The surface this nanobody covers on its target, a bacterial DUF3024 domain-containing protein, takes in the ends of two helices, several strands with their neighbouring loops, and the C-terminal tail. All structures and changes in binding described here come from computation, and none has been measured.

Target sequence: MEFNSVQTQQIKQNMRLFTERLYPNGHIPDEFDVQYRTDNNNILIYQKQLVCPCGTPQTIEKQIARLTWSEADDNWQLFYVDNNKWQPYPDCPAGTLSALLKQVLDDKSDRFIFS

Starting nanobody: QVQLQESGGGLVQPGGSLRLSCAASGFPLIFFLMSWVRQAPGKGLEVVSDIRGRGGRTYYADSVRGRFTISRDNAKNTLYLQMNSLKPEDTAVYYCAKAIYYQGQHYIAYRGPGTQVTVSS

Backbone model:
């Protein structure tokens, strides 16, 4: 178990609020677009979409952001994807979960491509 | 429900202008890659223009660069395509799309029903 029950509830609450910013009416599209999962001390935010190029269904999964809990620093750290590698977000990459999720949405450095 | 609805198409003479609109609902378009794609008679889909990111970075196909301008009004959750100096080869059904760029490829996640643009004398 990588996260304790308190952390798990904090993650669920923050990710619900994050998702509501993307889909304000609380309605998730039939094909979920932006989703998350936890893995060890990480939250992985990805875009999963069923697409039909040339009439053939395909499922794609695009990694968007990673938030890593640092026990040593007692904070979260924010990463984006560049050339299939995780890179620290260039401006204020560490902080609280809520602050970093706000940075994913604000994206002043234009690193999180929900494309 | 995610919905996209195009409008503003029509018949126009060569050299004329049209402004297409796309009303988006179910999601705030500012967070996503939004595209105009077109399909000319007997042709496949062509990505005409993209807009993405909080800063509104844009892309244009070479065939329309300098003539077309993509924009958005985030308060109205509406995407626009200003089309100037129209040519007969611009004749197509134009679609507004919520898209995903993945591994060098442009994929359409959702699109509207399209609006016909016809450029003819």
């Amino acid at each position: 178990m990588e996260f304790n029950s308190v952390q798990t509830q904090q993650i669920k609450q923050n990710m619900r609020l994050f998702t509501e910013r993307l889909y304000p009416n609380g309605h998730i599209p039939d094909e979920f677009d932006v989703q998350y999962r936890t893995d060890n001390n990480n939250i992985l935010i990805y875009q999963k979409q069923l697409v039909c190029p040339c009439g053939t269904p395909q499922t794609i999964e695009k990694q968007i952001a990673r938030l890593t809990w640092s026990e040593a620093d007692d904070n979260w750290q924010l990463f984006y994807v560049d050339n299939n590698k995780w890179q620290p977000y260039p401006d204020c990459p560490a902080g609280t979960l809520s602050a970093l999720l706000k940075q994913v949405l604000d994206d002043k450095s234009d690193r999180f491509i929900f494309s | 429900q995610v919905q996209l609805q195009e409008s503003g198409g029509g018949l126009v003479q060569p050299g004329g202008s049209l402004r297409l609109s796309c009303a988006a609902s179910g999601f705030p378009l500012i967070f996503f890659l939004m595209s105009w794609v077109r399909q000319a008679p007997g042709k496949g889909l062509e990505v005409v223009s993209d807009i993405r990111g909080r800063g509104g970075r844009t892309y244009y196909a070479d065939s329309v660069r300098g003539r077309f301008t993509i924009s958005r009004d985030n308060a109205k959750n509406t995407l626009y395509l200003q089309m100037n100096s129209l040519k007969p080869e611009d004749t197509a059904v134009y679609y507004c799309a919520k898209a995903i760029y993945y591994q060098g490829q442009h994929y359409i996640a959702y699109r509207g029903p399209g609006t016909q643009v016809t450029v003819s004398s």

Residues are numbered sequentially along each chain, not by an antibody scheme. Each round modifies the incumbent, the best design so far, and only substitutions that improve on it are carried forward.

Round 1 changes Phe31 to Ser in CDR1 and Arg57 to Glu in CDR2. The ring rests on target Leu22 and Leu105, and the arginine pairs with target Asp110. Predicted affinity falls sharply, and no reliable pose emerges. Lost hydrophobic contact and charge repulsion could both contribute.

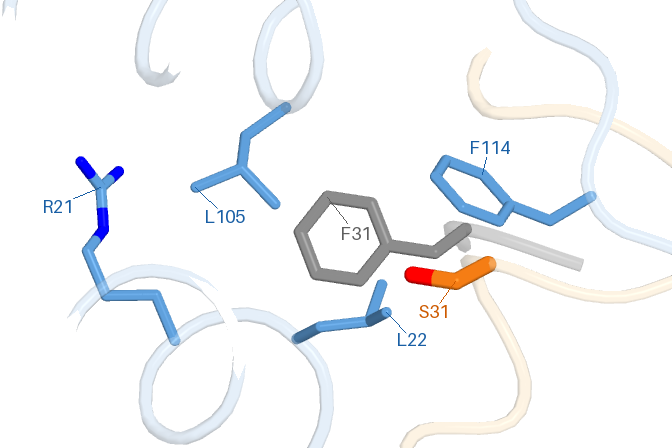
Phe31 to Ser, with the old side chain gray, the new one orange, and target Arg21, Leu22, Leu105 and Phe114 blue. Each close-up shows one of several predicted models, with close polar atoms joined by dashes; the description keeps to bonds found in a majority of the models.

Round 2 takes Phe32 to Val in CDR1 and Tyr110 to Lys in CDR3. Phe32 lies against target Leu22 and Phe114, while Tyr110 grazes target Pro29 and Gln49. By the model, this variant is far less likely to bind. It cannot be placed with confidence, perhaps because valine fills too little space, though the lysine may also matter.

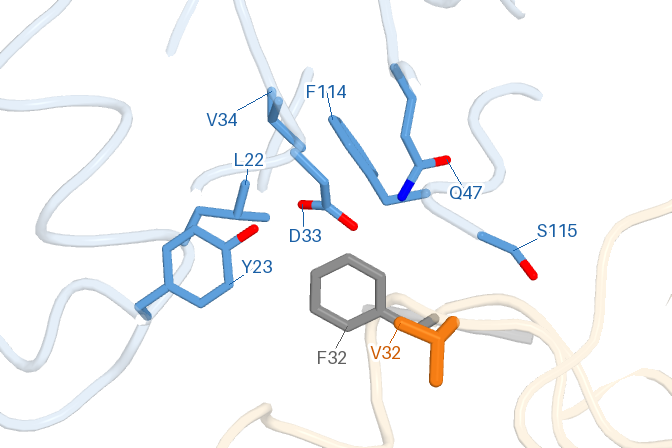
Phe32 to Val, near target Leu22, Tyr23, Val34 and Phe114.

Round 3 changes Leu33 to Ile, beside target Ser115, and Tyr107 to Glu, where CDR3 covers target Val51, Pro53 and Ile60. Predicted binding is weaker. Ile33 adds contact with target Ile113, but Glu107 only brushes the proline, and binder Lys98 loses its salt bridge to target Asp33. A carboxylate probably suits that nonpolar patch poorly.

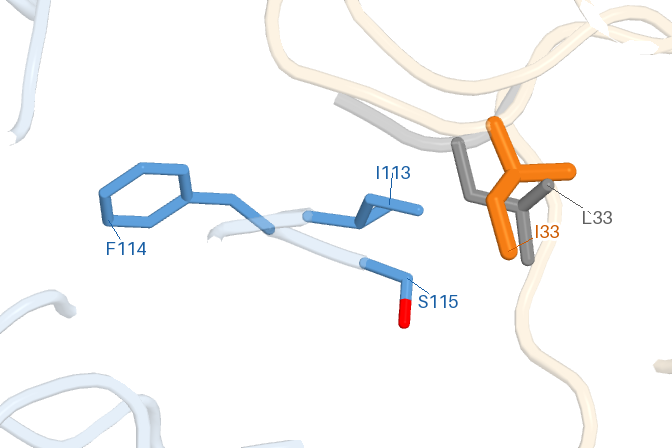
Leu33 to Ile, beside target Ile113, Phe114 and Ser115.

Round 4 changes Gly55 to Arg at a CDR2 position with no lasting target contact. Predicted affinity rises, and the variant becomes the incumbent. Arg55 hydrogen-bonds to the backbone of target Lys108 and leans on target Asp110. Its length and positive charge plausibly suit this acidic stretch of the tail.

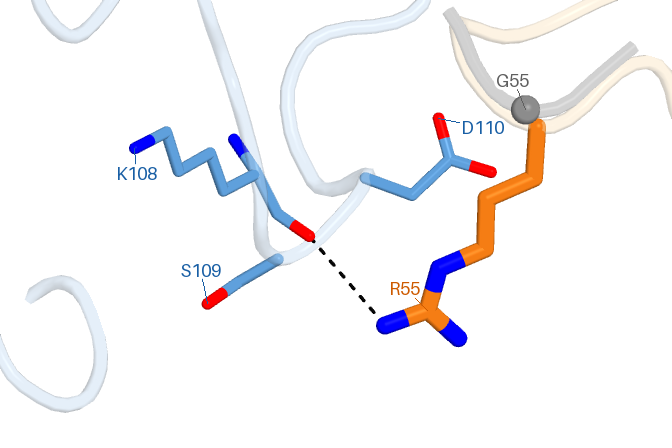
Gly55 to Arg, with target Lys108, Ser109 and Asp110.

Round 5 combines Phe31 to Gln with Tyr102 to Phe in CDR3. Phe31 now touches target Leu22, Leu105 and Phe114, and Tyr102 meets target Ile60 and Lys62. The result is expected to be a weaker binder. Phe102 keeps both partners whereas Gln31 keeps only target Leu22, making position 31 the likelier cause.

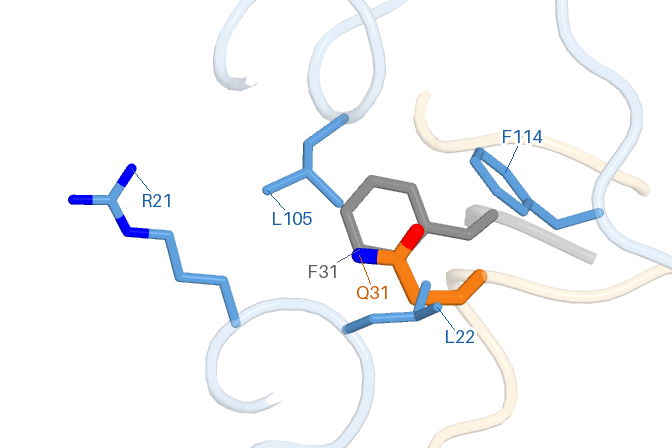
Phe31 to Gln, near target Leu22, Leu105 and Phe114.

Round 6 changes Gly53 to Leu in CDR2 and Tyr107 to Ala. The glycine skims target Asp110, and the tyrosine covers target Val51 and Ile60. The pair is predicted to destabilize the complex greatly. Leu53 reaches target Ile113, Ala107 retains only the valine, and binder Arg57 loses its salt bridge as Arg55 gains one. Either a distorted CDR2 or the missing ring could be responsible.

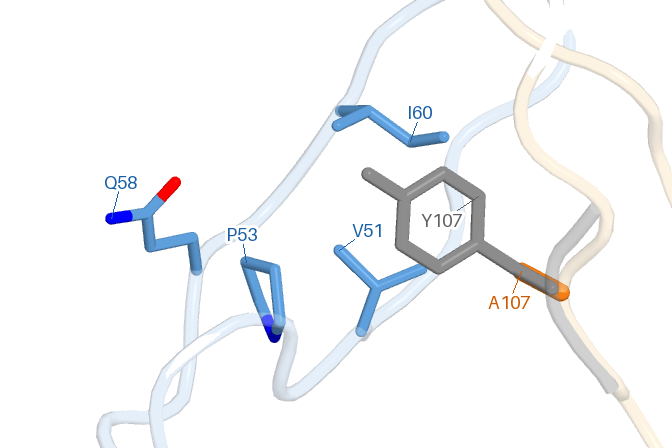
Tyr107 to Ala, with target Val51, Pro53, Gln58 and Ile60.

Round 7 takes Pro28 to Ala, where CDR1 touches target Leu22, and Arg57 to Lys, at the salt bridge with target Asp110. Predicted binding is stronger, and both substitutions join the incumbent. Ala28 forms a backbone-to-backbone hydrogen bond with target Leu22 and contacts target Pro24, while Lys57 has no steady partner. Binder Phe32 also gains target Tyr23 and Val34. Removing proline frees a backbone NH, a plausible explanation, although neither substitution is tested alone.

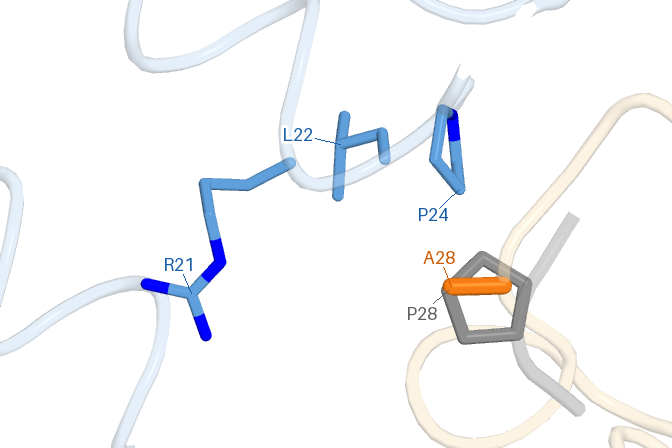
Pro28 to Ala, beside target Arg21, Leu22 and Pro24.

Round 8 changes Gly53 to Ile and Tyr110 to Met. Both make only glancing contacts, the glycine with target Asp110 and Ile113, the tyrosine with target Pro29, Asp33 and Gln49. Predicted affinity falls. Neither replacement engages the target, and binder Phe31 and Arg54 each lose a hydrogen bond. Bulk at position 53 may again disturb the loops.

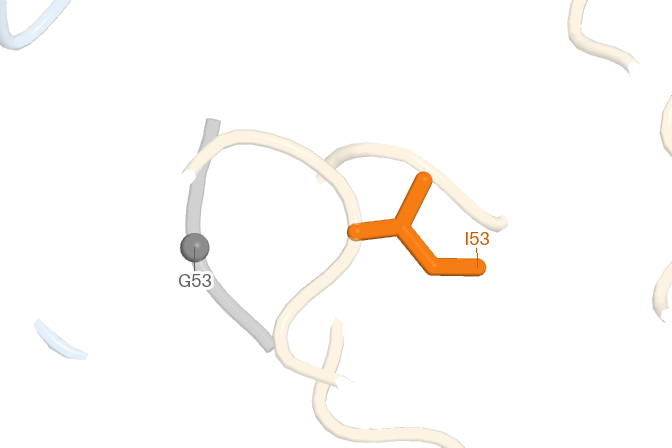
Gly53 to Ile, with the old binder laid onto the new pose and no target residue near enough to draw.

Round 9 changes Ile100 to Met, where CDR3 meets target Gln47, Gln49, Ile60, Lys62 and Ser115. Predicted binding is about the same, so the incumbent stays. Methionine retains target Gln47, Ile60 and Ser115, apparently enough for one hydrophobic side chain to stand in for another.

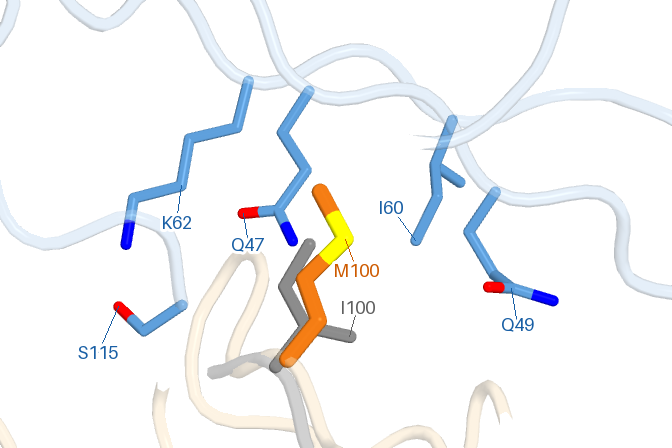
Ile100 to Met, among target Gln47, Gln49, Ile60, Lys62 and Ser115.

Round 10 pairs Arg54 to Asp with Tyr107 to Trp. Arg54 hydrogen-bonds to the target backbone at Val104, Leu105 and Phe112, and Tyr107 rests on target Val51 and Pro53. The model makes this variant less likely to bind. Trp107 spreads onto target Gln58 and Ile60, but Asp54 loses those bonds and sits close to target Asp106. Repulsion between the acids may outweigh the added packing.

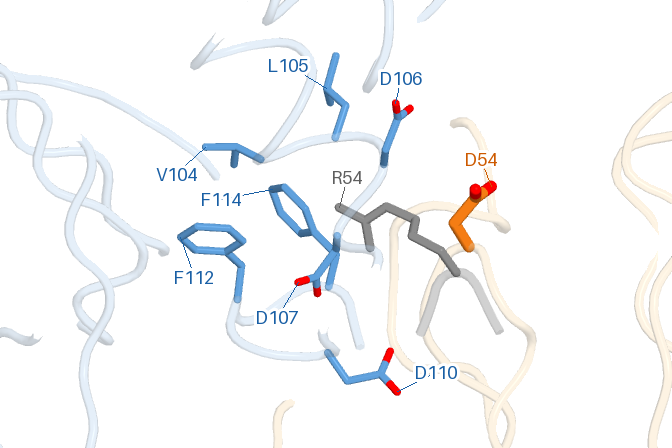
Arg54 to Asp, near target Val104, Leu105, Asp106, Asp107 and Phe112.

Round 11 changes Phe31 to Tyr, against target Leu22, Leu105 and Phe114. Predicted affinity holds level, and phenylalanine stays. Tyrosine keeps all these partners and the backbone hydrogen bond to target Phe114, suggesting that the ring does the work and the hydroxyl is tolerated.

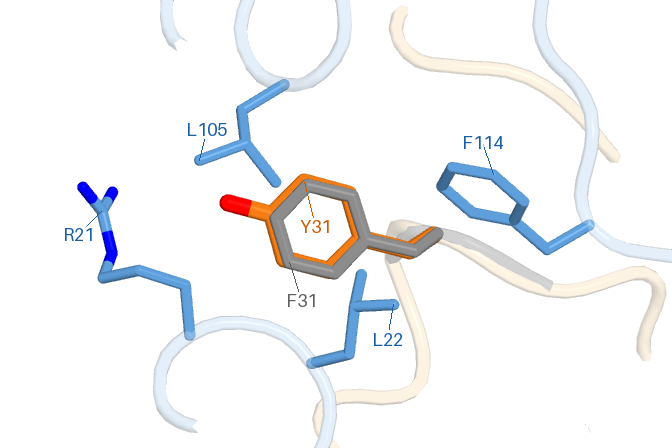
Phe31 to Tyr, with target Leu22, Leu105 and Phe114.

Round 12 changes Phe32 to Trp, amid target Leu22, Tyr23, Val34 and Phe114. The substitution is predicted to destabilize the complex. Trp32 loses the leucine, and binder Tyr101 loses its backbone hydrogen bond to target Ser115. The larger ring probably shifts the surrounding interface.

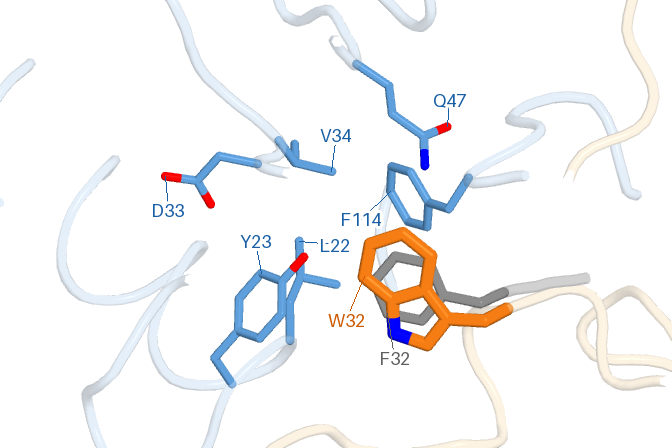
Phe32 to Trp, among target Leu22, Tyr23, Val34 and Phe114.

Round 13 changes Arg54 to Gly and Lys57 to Arg. Arg54 bonds to the target backbone, whereas Lys57 holds no lasting contact. Predicted binding is essentially unchanged, and neither is kept. Gly54 lets go of the target, while Arg57 restores the salt bridge with target Asp110, so gain and loss may cancel.

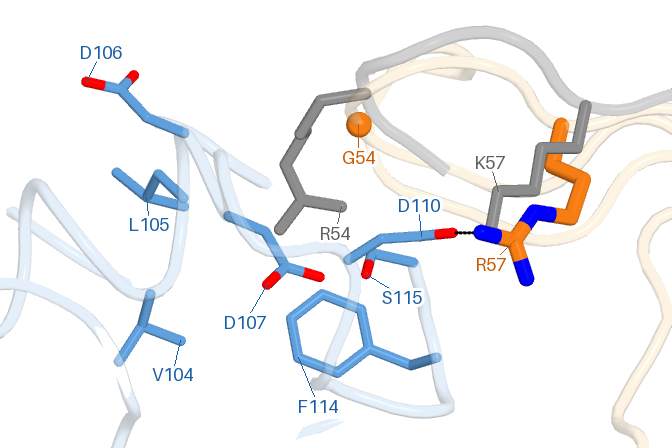
Arg54 to Gly and Lys57 to Arg, with target Val104, Leu105, Asp107 and Asp110.

Round 14 takes Ala28 to Ser and Tyr110 to Gln. The alanine meets target Leu22 and Pro24, and the tyrosine lightly touches target Pro29, Asp33 and Gln49. The variant is expected to bind about as well as the incumbent, which remains. Ser28 preserves the backbone hydrogen bond, which needs no particular side chain, and Gln110 gives up contacts that seem to matter little.

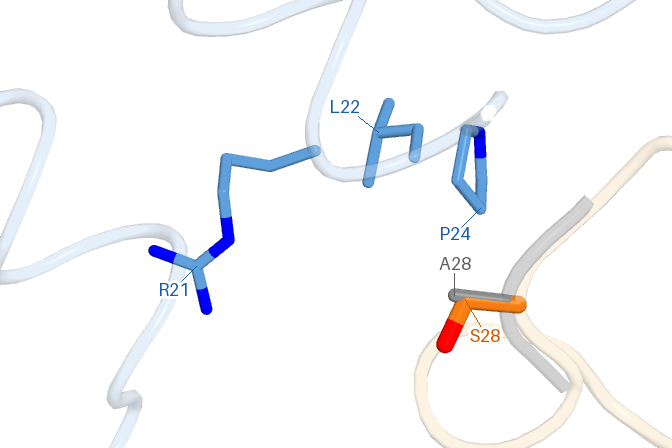
Ala28 to Ser, beside target Arg21, Leu22 and Pro24.

Round 15 changes Phe32 to Asn, replacing the ring that contacts target Leu22, Tyr23, Val34 and Phe114. Predicted binding is far weaker, with no dependable pose. A small polar amide presumably cannot replace a phenyl ring among such hydrophobic neighbours.

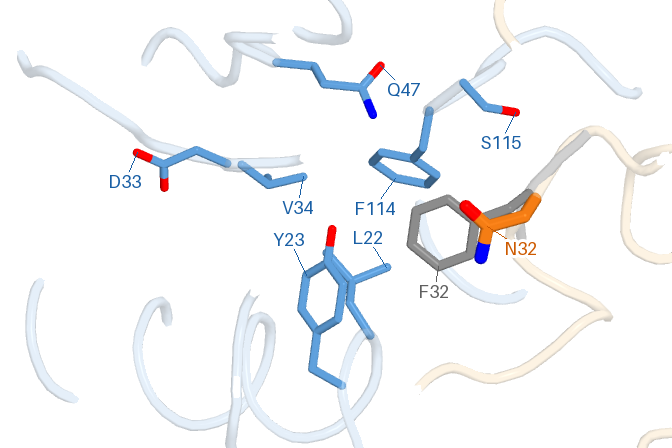
Phe32 to Asn, with target Leu22, Tyr23, Val34 and Phe114.

Round 16 changes Tyr102 to His and Ala109 to Ser, CDR3 residues that touch target Ile60 and Gln49 respectively. Predicted affinity hardly moves, and the incumbent stands. His102 keeps its contact, and Ser109 hydrogen-bonds to the glutamine, a bond that may merely replace one with water.

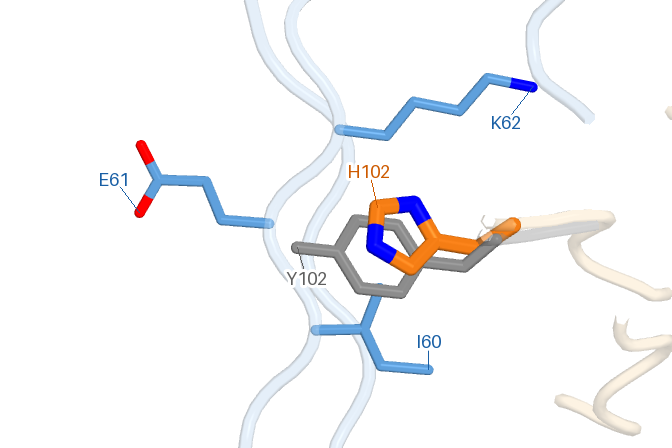
Tyr102 to His, near target Ile60, Glu61 and Lys62.

Round 17 changes Arg52 to Tyr in CDR2 and Ala99 to Ser in CDR3. The arginine lies against target Ile113, and the alanine grazes target Ser115. This design is expected to be a stronger binder and becomes the incumbent. The new residues touch those same partners only lightly, and binder Ile100 trades target Ile60 and Ser115 for target Val51. The contacts do not explain the gain.

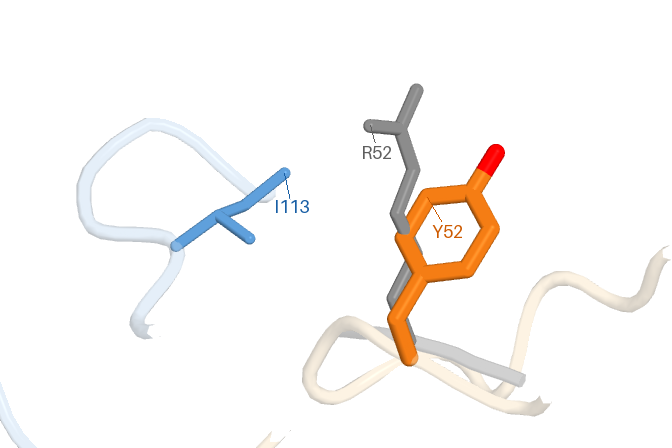
Arg52 to Tyr, beside target Ile113.

The best design overall carries Pro28 to Ala, Arg52 to Tyr, Gly55 to Arg, Arg57 to Lys and Ala99 to Ser. Its predicted binding is far stronger than that of the starting nanobody, and its interface is modelled with confidence.

Final sequence: QVQLQESGGGLVQPGGSLRLSCAASGFALIFFLMSWVRQAPGKGLEVVSDIYGRRGKTYYADSVRGRFTISRDNAKNTLYLQMNSLKPEDTAVYYCAKSIYYQGQHYIAYRGPGTQVTVSS

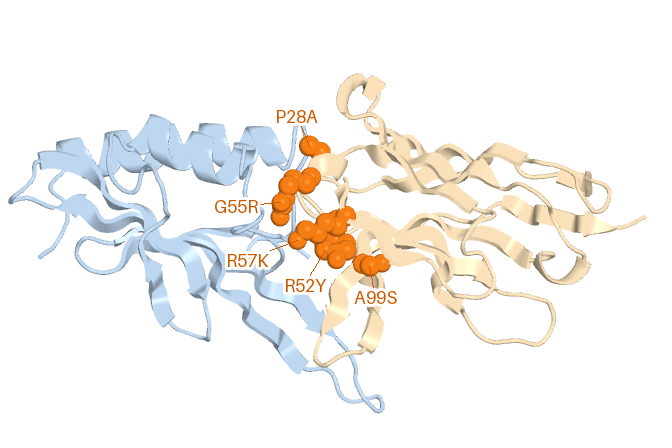
The final complex, with the target pale blue, the binder pale orange, and side chains that differ from the start as orange spheres.

The predictions favor aromatic CDR1 residues on the hydrophobic patch around target Leu22 and Phe114. Binder position 32 does best with phenylalanine, and position 31 accepts phenylalanine or tyrosine. At position 28, alanine or serine leaves a backbone NH available for target Leu22.

In CDR2 they favor positive side chains facing target Asp107 and Asp110, most clearly Arg55, with Arg54 also bonding to the target backbone. In CDR3, the favored designs pair Lys98 with target Asp33, carry isoleucine or methionine at position 100, and lay Tyr107 over target Val51 and Pro53. Binder positions 102, 109 and 110 appear more tolerant, and Tyr52 and Ser99 are supported only as a pair.

The predictions argue against enlarging binder Phe32 or making it small and polar. Less certainly, since the evidence comes from paired substitutions, they disfavor polar nonaromatic residues at binder position 31, acids at 54 or 57, bulk at 53, and loss of the ring at 107.